# Tuning a nanobody against a Rhodococcus EthD family reductase

Target, an EthD family reductase from Rhodococcus: MYRLVAAYNHPEDPEKFLEHYRNVHSKLALKQQGIRNYEWGVCSTPDGSTPPHFLVAVCDWDSKEAMLADMASPEGQQGAADLENFAQAGVSFDFYEITKDI

Starting nanobody: QVQLQESGGGLVQPGGSLRLSCAASGFDLIFYSMYWVRQAPEKGLEWVSTIRLFTDITYYKDSVKGRFTVSRDNAKNTLYLQMNSLKPEDAAQYYCARSEQHFTPREDFDYRGQGTQVTVSS

Predicted structure:
Amino acid sequence: MYRLVAAYNHPEDPEKFLEHYRNVHSKLALKQQGIRNYEWGVCSTPDGSTPPHFLVAVCDWDSKEAMLADMASPEGQQGAADLENFAQAGVSFDFYEITKDI
Amino acid sequence: QVQLQESGGGLVQPGGSLRLSCAASGFDLIFYSMYWVRQAPEKGLEWVSTIRLFTDITYYKDSVKGRFTVSRDNAKNTLYLQMNSLKPEDAAQYYCARSEQHFTPREDFDYRGQGTQVTVSS
């Protein structure tokens, strides 16, 4: 299992970001045929302080090759192109092979 | 480690063409927005073009639009700038650049190479 973690920076308008993410971007992501798991959440901290990122999304594929195939597809291209519409504060990605201990 | 190495600069007459190359190591280009920037003598860094991660979405400074084309070759991990109809004002040291973040609409130049010189004779 190969995982992408996308960490979105705090936007100028969090409500507008969430409206677009929930109604548009997340649905575009689900069109990718190789995704095995897709989840996201608005970040918080245990003490109520401002977290480093606003929203984290997690996607899983069977392999790095499966992830690259989705990114090259029309569906993947559409999802990446949509970043322009809501991610004005930027996003960072971490990619890794999953090690499961449970 | 992240490394970028530009090449393909040289001397050209006005109206001529050059193709710049940027060889990347330590990361895969496709995962980042990539930039071309330039610096003329006694001037600051000037953004020239952007190519977005995963896509062929490109942006250009107005003064180069229609003359310059940014592209990448994923198999060679190499970024290109095709420069056509070159003008004396295009003469500069050209750099390819990458941000620390994978995507930002801002012009972030966290990493860049040593550059390659473009000279337009007139």
């Amino acid at each position: 299992m190969y995982r992408l973690v996308a960490a979105y920076n705090h936007p100028e308008d969090p409500e507008k970001f969430l409206e677009h993410y929930r109604n548009v971007h997340s649905k575009l992501a689900l069109k990718q045929q190789g995704i095995r798991n897709y989840e996201w959440g608005v970040c918080s901290t245990p003490d109520g302080s401002t977290p480093p990122h606003f929203l984290v999304a997690v996607c899983d594929w069977d392999s790095k090759e499966a992830m690259l195939a989705d990114m090259a597809s029309p569906e993947g291209q559409q999802g990446a192109a949509d970043l322009e519409n809501f991610a004005q504060a930027g996003v960072s990605f971490d990619f890794y092979e999953i090690t499961k201990d449970i | 480690q992240v490394q970028l190495q530009e090449s393909g600069g040289g001397l050209v007459q006005p109206g001529g063409s050059l193709r710049l190359s940027c060889a990347a190591s330590g990361f895969d280009l496709i995962f980042y927005s990539m930039y071309w920037v330039r610096q003329a003598p006694e001037k600051g860094l000037e953004w020239v073009s952007t190519i977005r991660l995963f896509t062929d979405i490109t942006y250009y400074k107005d003064s180069v639009k229609g003359r310059f084309t940014v592209s990448r070759d994923n198999a060679k991990n190499t970024l290109y700038l095709q420069m056509n109809s070159l003008k004396p004002e295009d003469a500069a040291q050209y750099y390819c650049a990458r941000s620390e973040q994978h995507f930002t609409p801002r012009e972030d130049f966290d990493y860049r190479g040593q550059g390659t010189q473009v000279t337009v004779s007139s």

The target site combined a helical surface (K64, L68, M71, Q77, A80, A81, L83, E84), a strand (V91, S92, F93, F95) and loop residues (N9 and A87 to G90). All swaps were in the nanobody, which is numbered sequentially rather than by an antibody scheme. Every structure and outcome here was predicted by computer, not measured in an experiment.

## Step 1: H102N

In CDR3, H102 hydrogen-bonded to the backbone of target V91 and F93 and rested against F93. With asparagine there, the modelled interaction got stronger, and the swap was kept. N102 touched only target S92, so the contacts did not explain the gain.

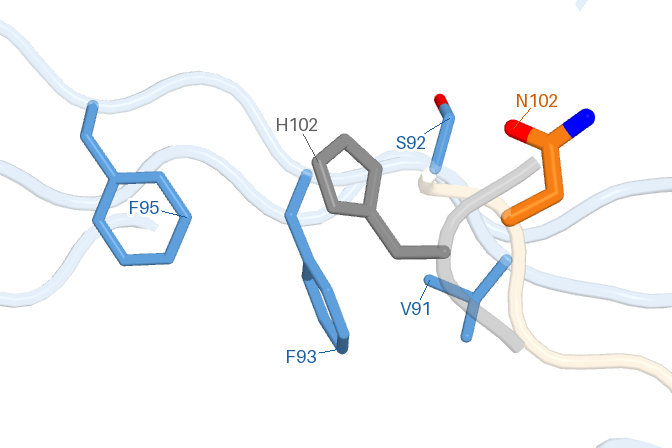
H102N beside target V91, S92, F93 and F95, with the old side chain gray, the new one orange and target residues blue. Throughout, dashed lines are the polar contacts of just the one model drawn; some don't hold up in repeat predictions, and the text doesn't count them.

## Step 2: L53H

L53, in CDR2, lay against target F93. Histidine was predicted to be deleterious and was dropped. It still reached F93, although nanobody N102 lost touch with target S92. A polar ring probably suited this hydrophobic spot less than leucine did.

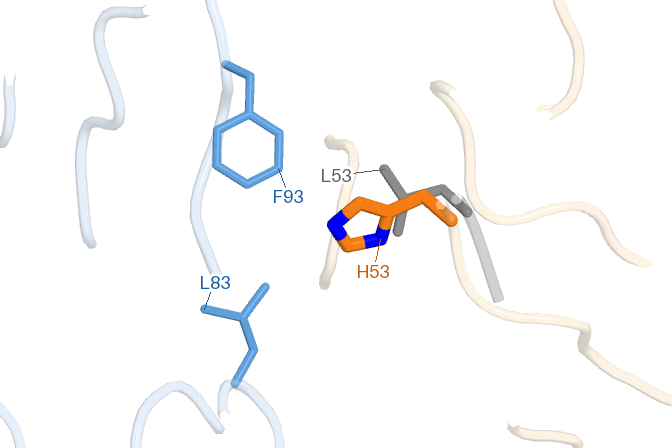
L53H near target L83 and F93.

## Step 3: F31L + F103Y

F31, in CDR1, touched target M67 and L68. F103 sat among target L83, E84, A87 and V91, pairing its backbone with that of V91. The modelled interaction got much stronger, making this the best design so far.

L31 now met target F95, while Y103 retained the contacts of phenylalanine. In this design, nanobody N102 also hydrogen-bonded to the backbone of target V91 and F93. Leucine may have fitted better, or the tyrosine hydroxyl may have suited a partly polar rim, but neither swap was tested alone.

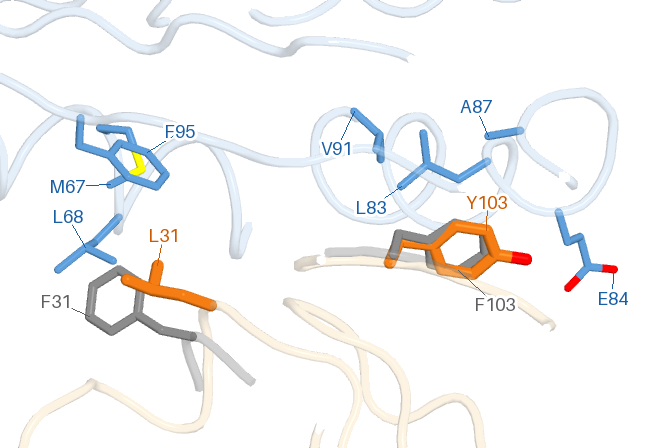
F31L + F103Y among target M67, L68, L83, E84, A87, V91 and F95.

## Step 4: R52H + Y103W

R52, in CDR2, formed a salt bridge with target E84 and hydrogen bonds to the backbone of A80 and A81. Y103 occupied the patch between target L83 and V91. The pair was predicted to be neutral and was not adopted.

H52 held on to A80 without the salt bridge, and W103 added a hydrogen bond to the backbone of target A87. A loss and a gain may have cancelled.

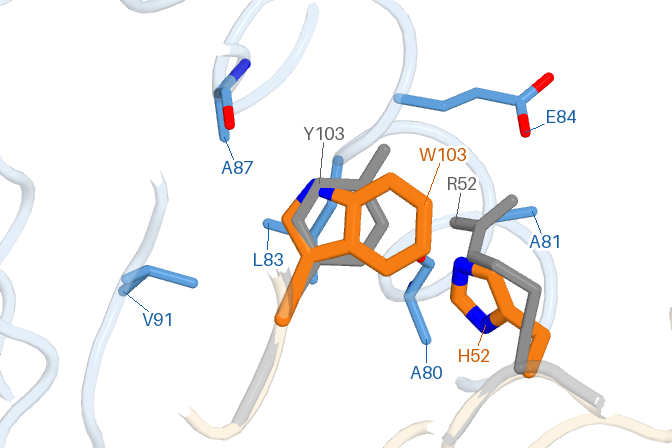
R52H + Y103W with target A80, A81, L83, E84, A87 and V91.

## Step 5: F54Y + Q101H

F54 pressed against target M71 and A80, while Q101 hydrogen-bonded to target N9 and the V91 backbone. Swapping both made the modelled interaction much weaker, so the step 3 design stayed. The nanobody could not be placed reliably, leaving no contacts to interpret.

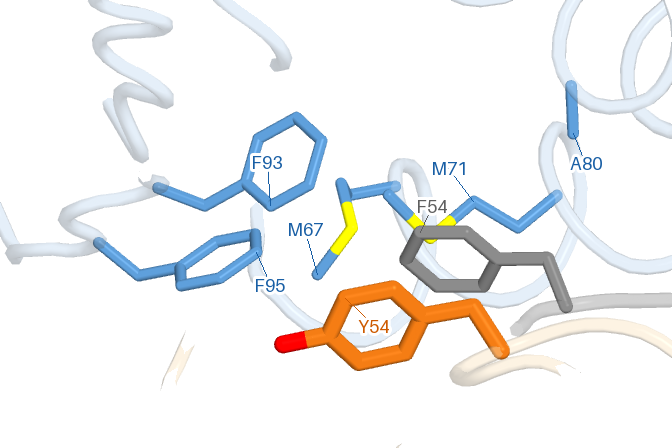
F54Y near target M67, M71, A80, F93 and F95.

## Step 6: T55I + Y103E

T55 touched target Q77, and Y103 covered target L83, E84, A87 and V91. This pair was predicted to be strongly deleterious and was discarded. No dependable binding arrangement emerged. A negative charge beside E84, on a largely hydrophobic patch, was a plausible cause, though T55I may have contributed.

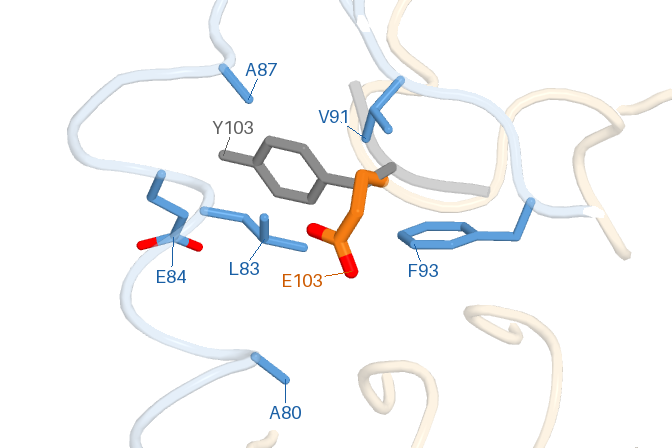
Y103E near target L83, E84, A87 and V91.

## Step 7: Q101N + T104G

Q101 bonded to target N9 and the V91 backbone, whereas T104 only grazed target G90. The modelled interaction got weaker, and neither swap was kept.

N101 lost those hydrogen bonds, G104 remained peripheral, and nanobody P105 came away from target Q88. Asparagine was probably too short, and glycine may have loosened the loop.

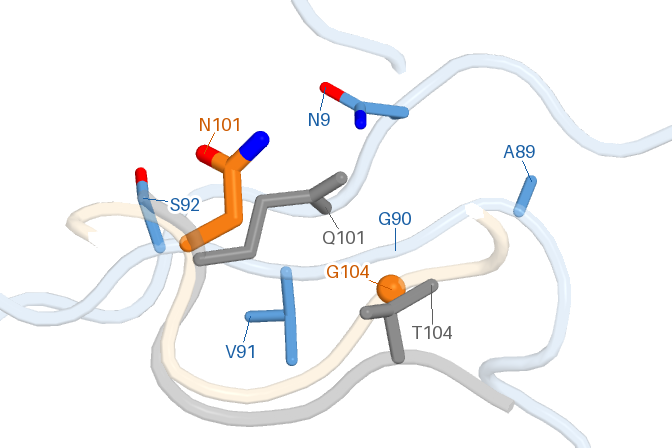
Q101N + T104G beside target N9, G90, V91 and S92.

## Step 8: N102H

N102 lay along target S92 and F93, hydrogen-bonding to the backbone of V91 and F93. Restoring the original histidine left the modelled interaction much weaker, so asparagine stayed. H102 kept the S92 and F93 contacts but lost the backbone pairing with V91, suggesting that its ring fitted less easily against the strand.

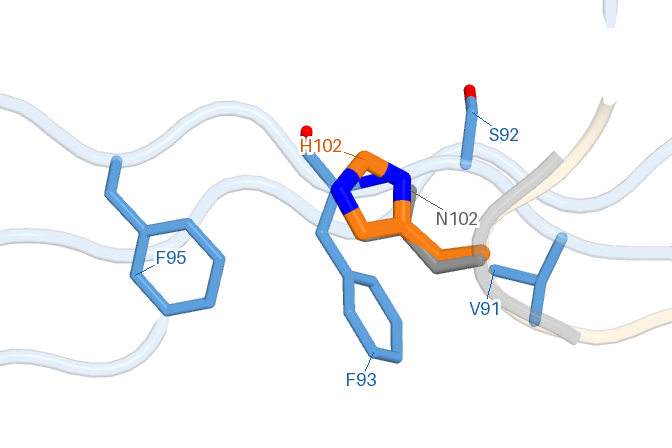
N102H against target V91, S92, F93 and F95.

## Step 9: D28E

D28, in CDR1, made a salt bridge with target K64. Lengthening it to glutamate was predicted to be strongly deleterious, and the swap was rejected. The salt bridge survived, so the contacts offered no explanation. Conserving charge was not enough here.

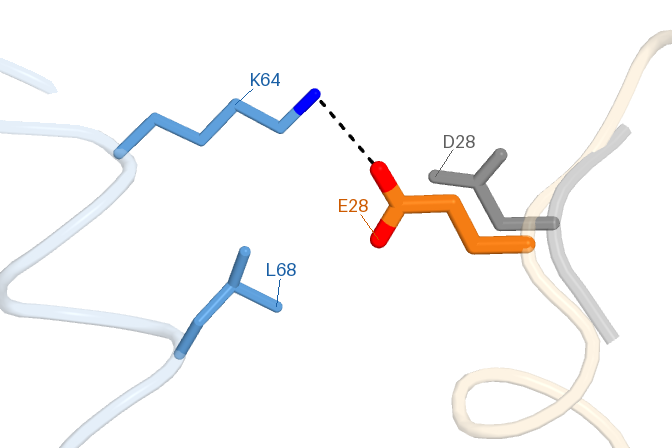
D28E near target K64 and L68.

## Step 10: D28Y + N102V

D28 paired with target K64, and N102 bonded to the target strand at V91 and F93. The modelled interaction became much weaker, and both swaps were dropped.

Y28 traded the salt bridge for contact with target L68, while V102 touched only target S92. Either loss of polar contacts could have been responsible.

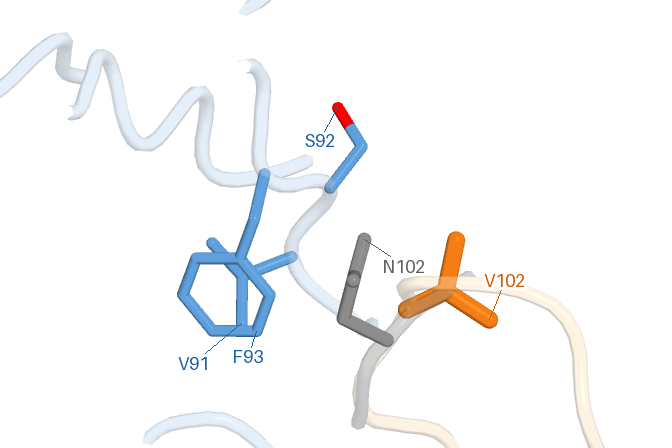
N102V beside target V91, S92 and F93.

## Step 11: Y59N + N102S

Y59 hydrogen-bonded to target E84, and N102 to the backbone of target V91 and F93. Predicted to be strongly deleterious, the pair was set aside.

N59 made no lasting contact with the target, and S102 retained only target S92. Both side chains may have been too short. New contacts elsewhere, including nanobody L31 with target L68, did not compensate.

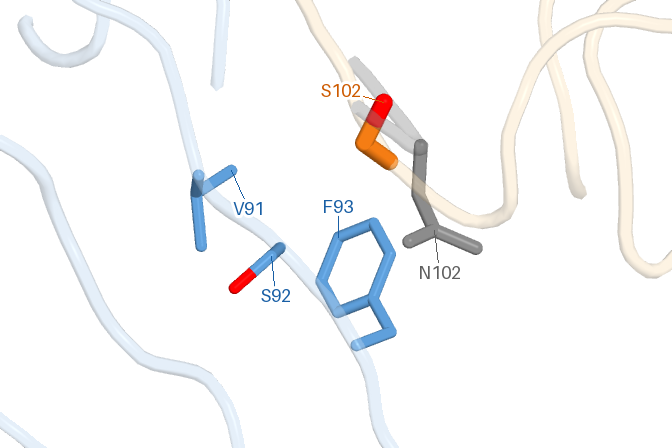
N102S beside target V91, S92 and F93.

## Step 12: Y103N

Y103 nestled among target L83, E84, A87 and V91. With asparagine in its place, the modelled interaction got much weaker, and tyrosine was retained. The prediction gave no trustworthy placement. Since phenylalanine, tyrosine and tryptophan had all been accommodated, the patch probably needed a large aromatic side chain.

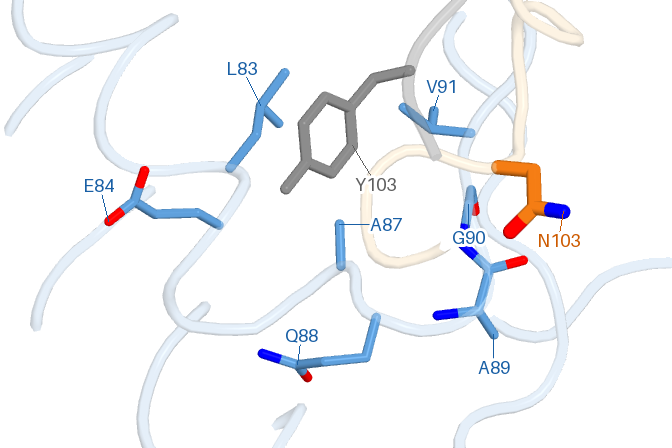
Y103N laid onto the earlier design's pose, near target L83, E84, A87 and V91.

## Step 13: I57T + Q101Y

I57 leaned on target A81, and Q101 bonded to target N9 and the V91 backbone. Together the swaps were predicted to be deleterious and were not carried forward.

T57 lost its hold on the target. Y101 still bonded to N9 and rested against N9 and V91, but gave up the backbone hydrogen bond. The extra packing apparently did not offset the losses.

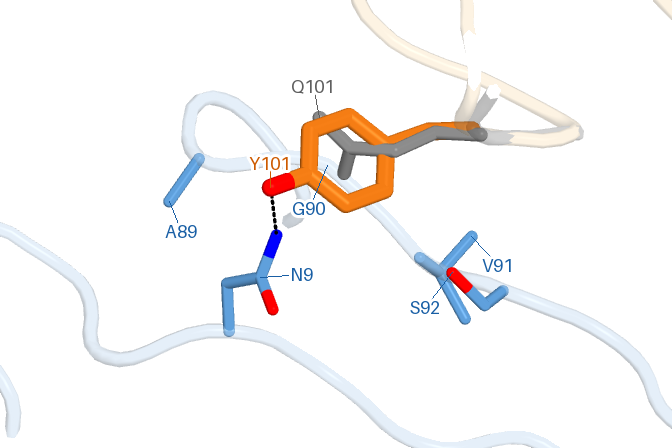
Q101Y near target N9, G90, V91 and S92.

## Step 14: N102Y

N102 ran alongside the target strand from V91 to F93. Tyrosine made the modelled interaction much weaker and was rejected. Y102 merely brushed F93, and the hydrogen bonds to the strand were gone. As with histidine, a ring was probably too bulky for a close approach.

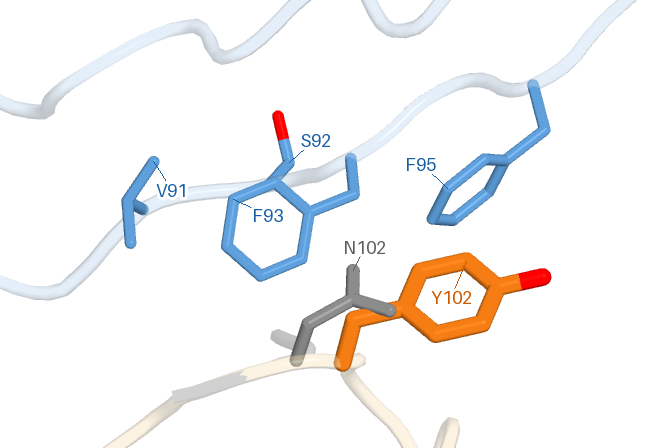
N102Y against target V91, S92, F93 and F95.

## Step 15: F54Y

F54, which rested on target M71 and A80, was this time swapped alone. The added hydroxyl was predicted to be strongly deleterious, so phenylalanine stayed.

Y54 kept those neighbors and gained a backbone hydrogen bond to target Q77, so the contacts did not account for the loss. Burying a hydroxyl in nonpolar surroundings may have been costly. This swap could also have been enough to explain step 5.

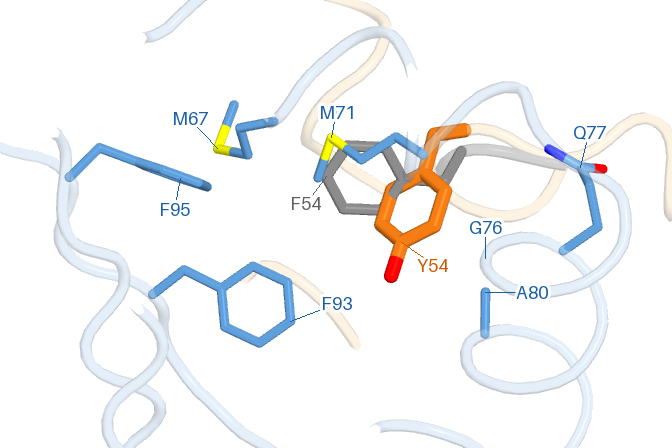
F54Y among target M67, M71, Q77, A80, F93 and F95.

## Step 16: F54M + Y103W

F54 contacted target M71 and A80, and Y103 filled the patch around target L83 and V91. The modelled interaction was much weaker than for the best design so far, which remained unchanged.

Both new residues kept the old contacts, and W103 also reached target Q88. Tryptophan had been part of a neutral pair in step 4, so losing the flat ring of F54 was the likelier cause, though this was not isolated.

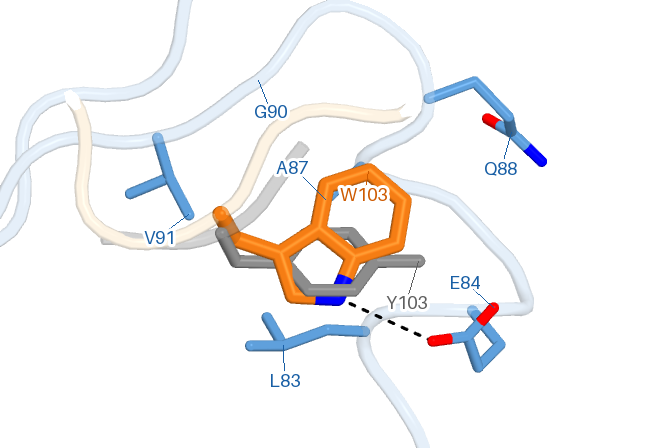
Y103W among target L83, E84, A87, Q88 and V91.

## Step 17: F54V + T55Y

F54 lay on target M71 and A80, with T55 against target Q77. The combination was predicted to be strongly deleterious and was discarded. No reliable complex was obtained. Valine may have left a gap, or tyrosine may have crowded the helix.

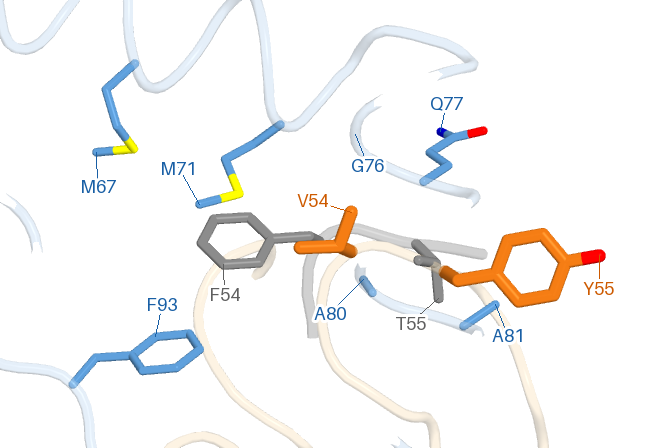
F54V + T55Y near target M71, Q77, A80 and A81.

## The resulting design

The best design overall came from step 3 and carried F31L + H102N + F103Y. Its modelled interaction was much stronger than that of the starting nanobody, although the interface was predicted with only moderate confidence.

Final nanobody: QVQLQESGGGLVQPGGSLRLSCAASGFDLILYSMYWVRQAPEKGLEWVSTIRLFTDITYYKDSVKGRFTVSRDNAKNTLYLQMNSLKPEDAAQYYCARSEQNYTPREDFDYRGQGTQVTVSS

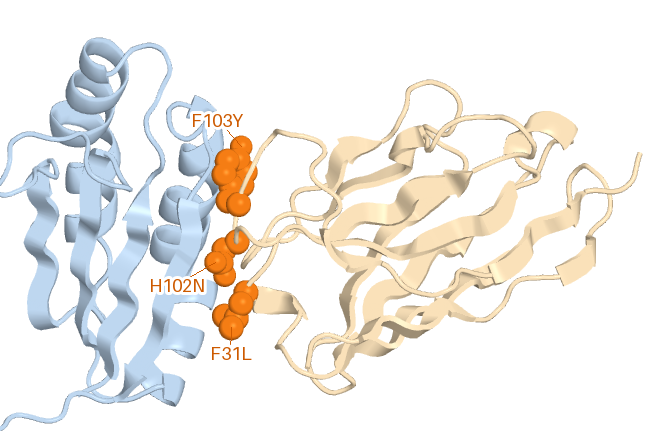
The final complex, with the target pale blue, the nanobody pale orange and the side chains changed by F31L + H102N + F103Y as orange spheres.

## What this target wants from a binder

Along the target strand, the predictions favored a CDR3 able to hydrogen-bond to the backbone, with glutamine at nanobody position 101 and asparagine at 102. Position 103 did best with a large aromatic side chain against target L83, E84, A87 and V91.

In CDR2, they favored nonpolar side chains on nonpolar surfaces: L53 on target F93, F54 on target M71 and A80, and, less certainly, I57 on target A81. Nanobody R52 and Y59 supplied polar partners for target E84, though neither was tested alone. In CDR1, aspartate at 28 was preferred opposite target K64, while the benefit of L31 could not be separated from that of Y103.

The predictions argued against rings at nanobody position 102, small polar or acidic residues at 103, added polarity at 53 or 54, and assuming that a conservative swap such as D28E or F54Y is harmless.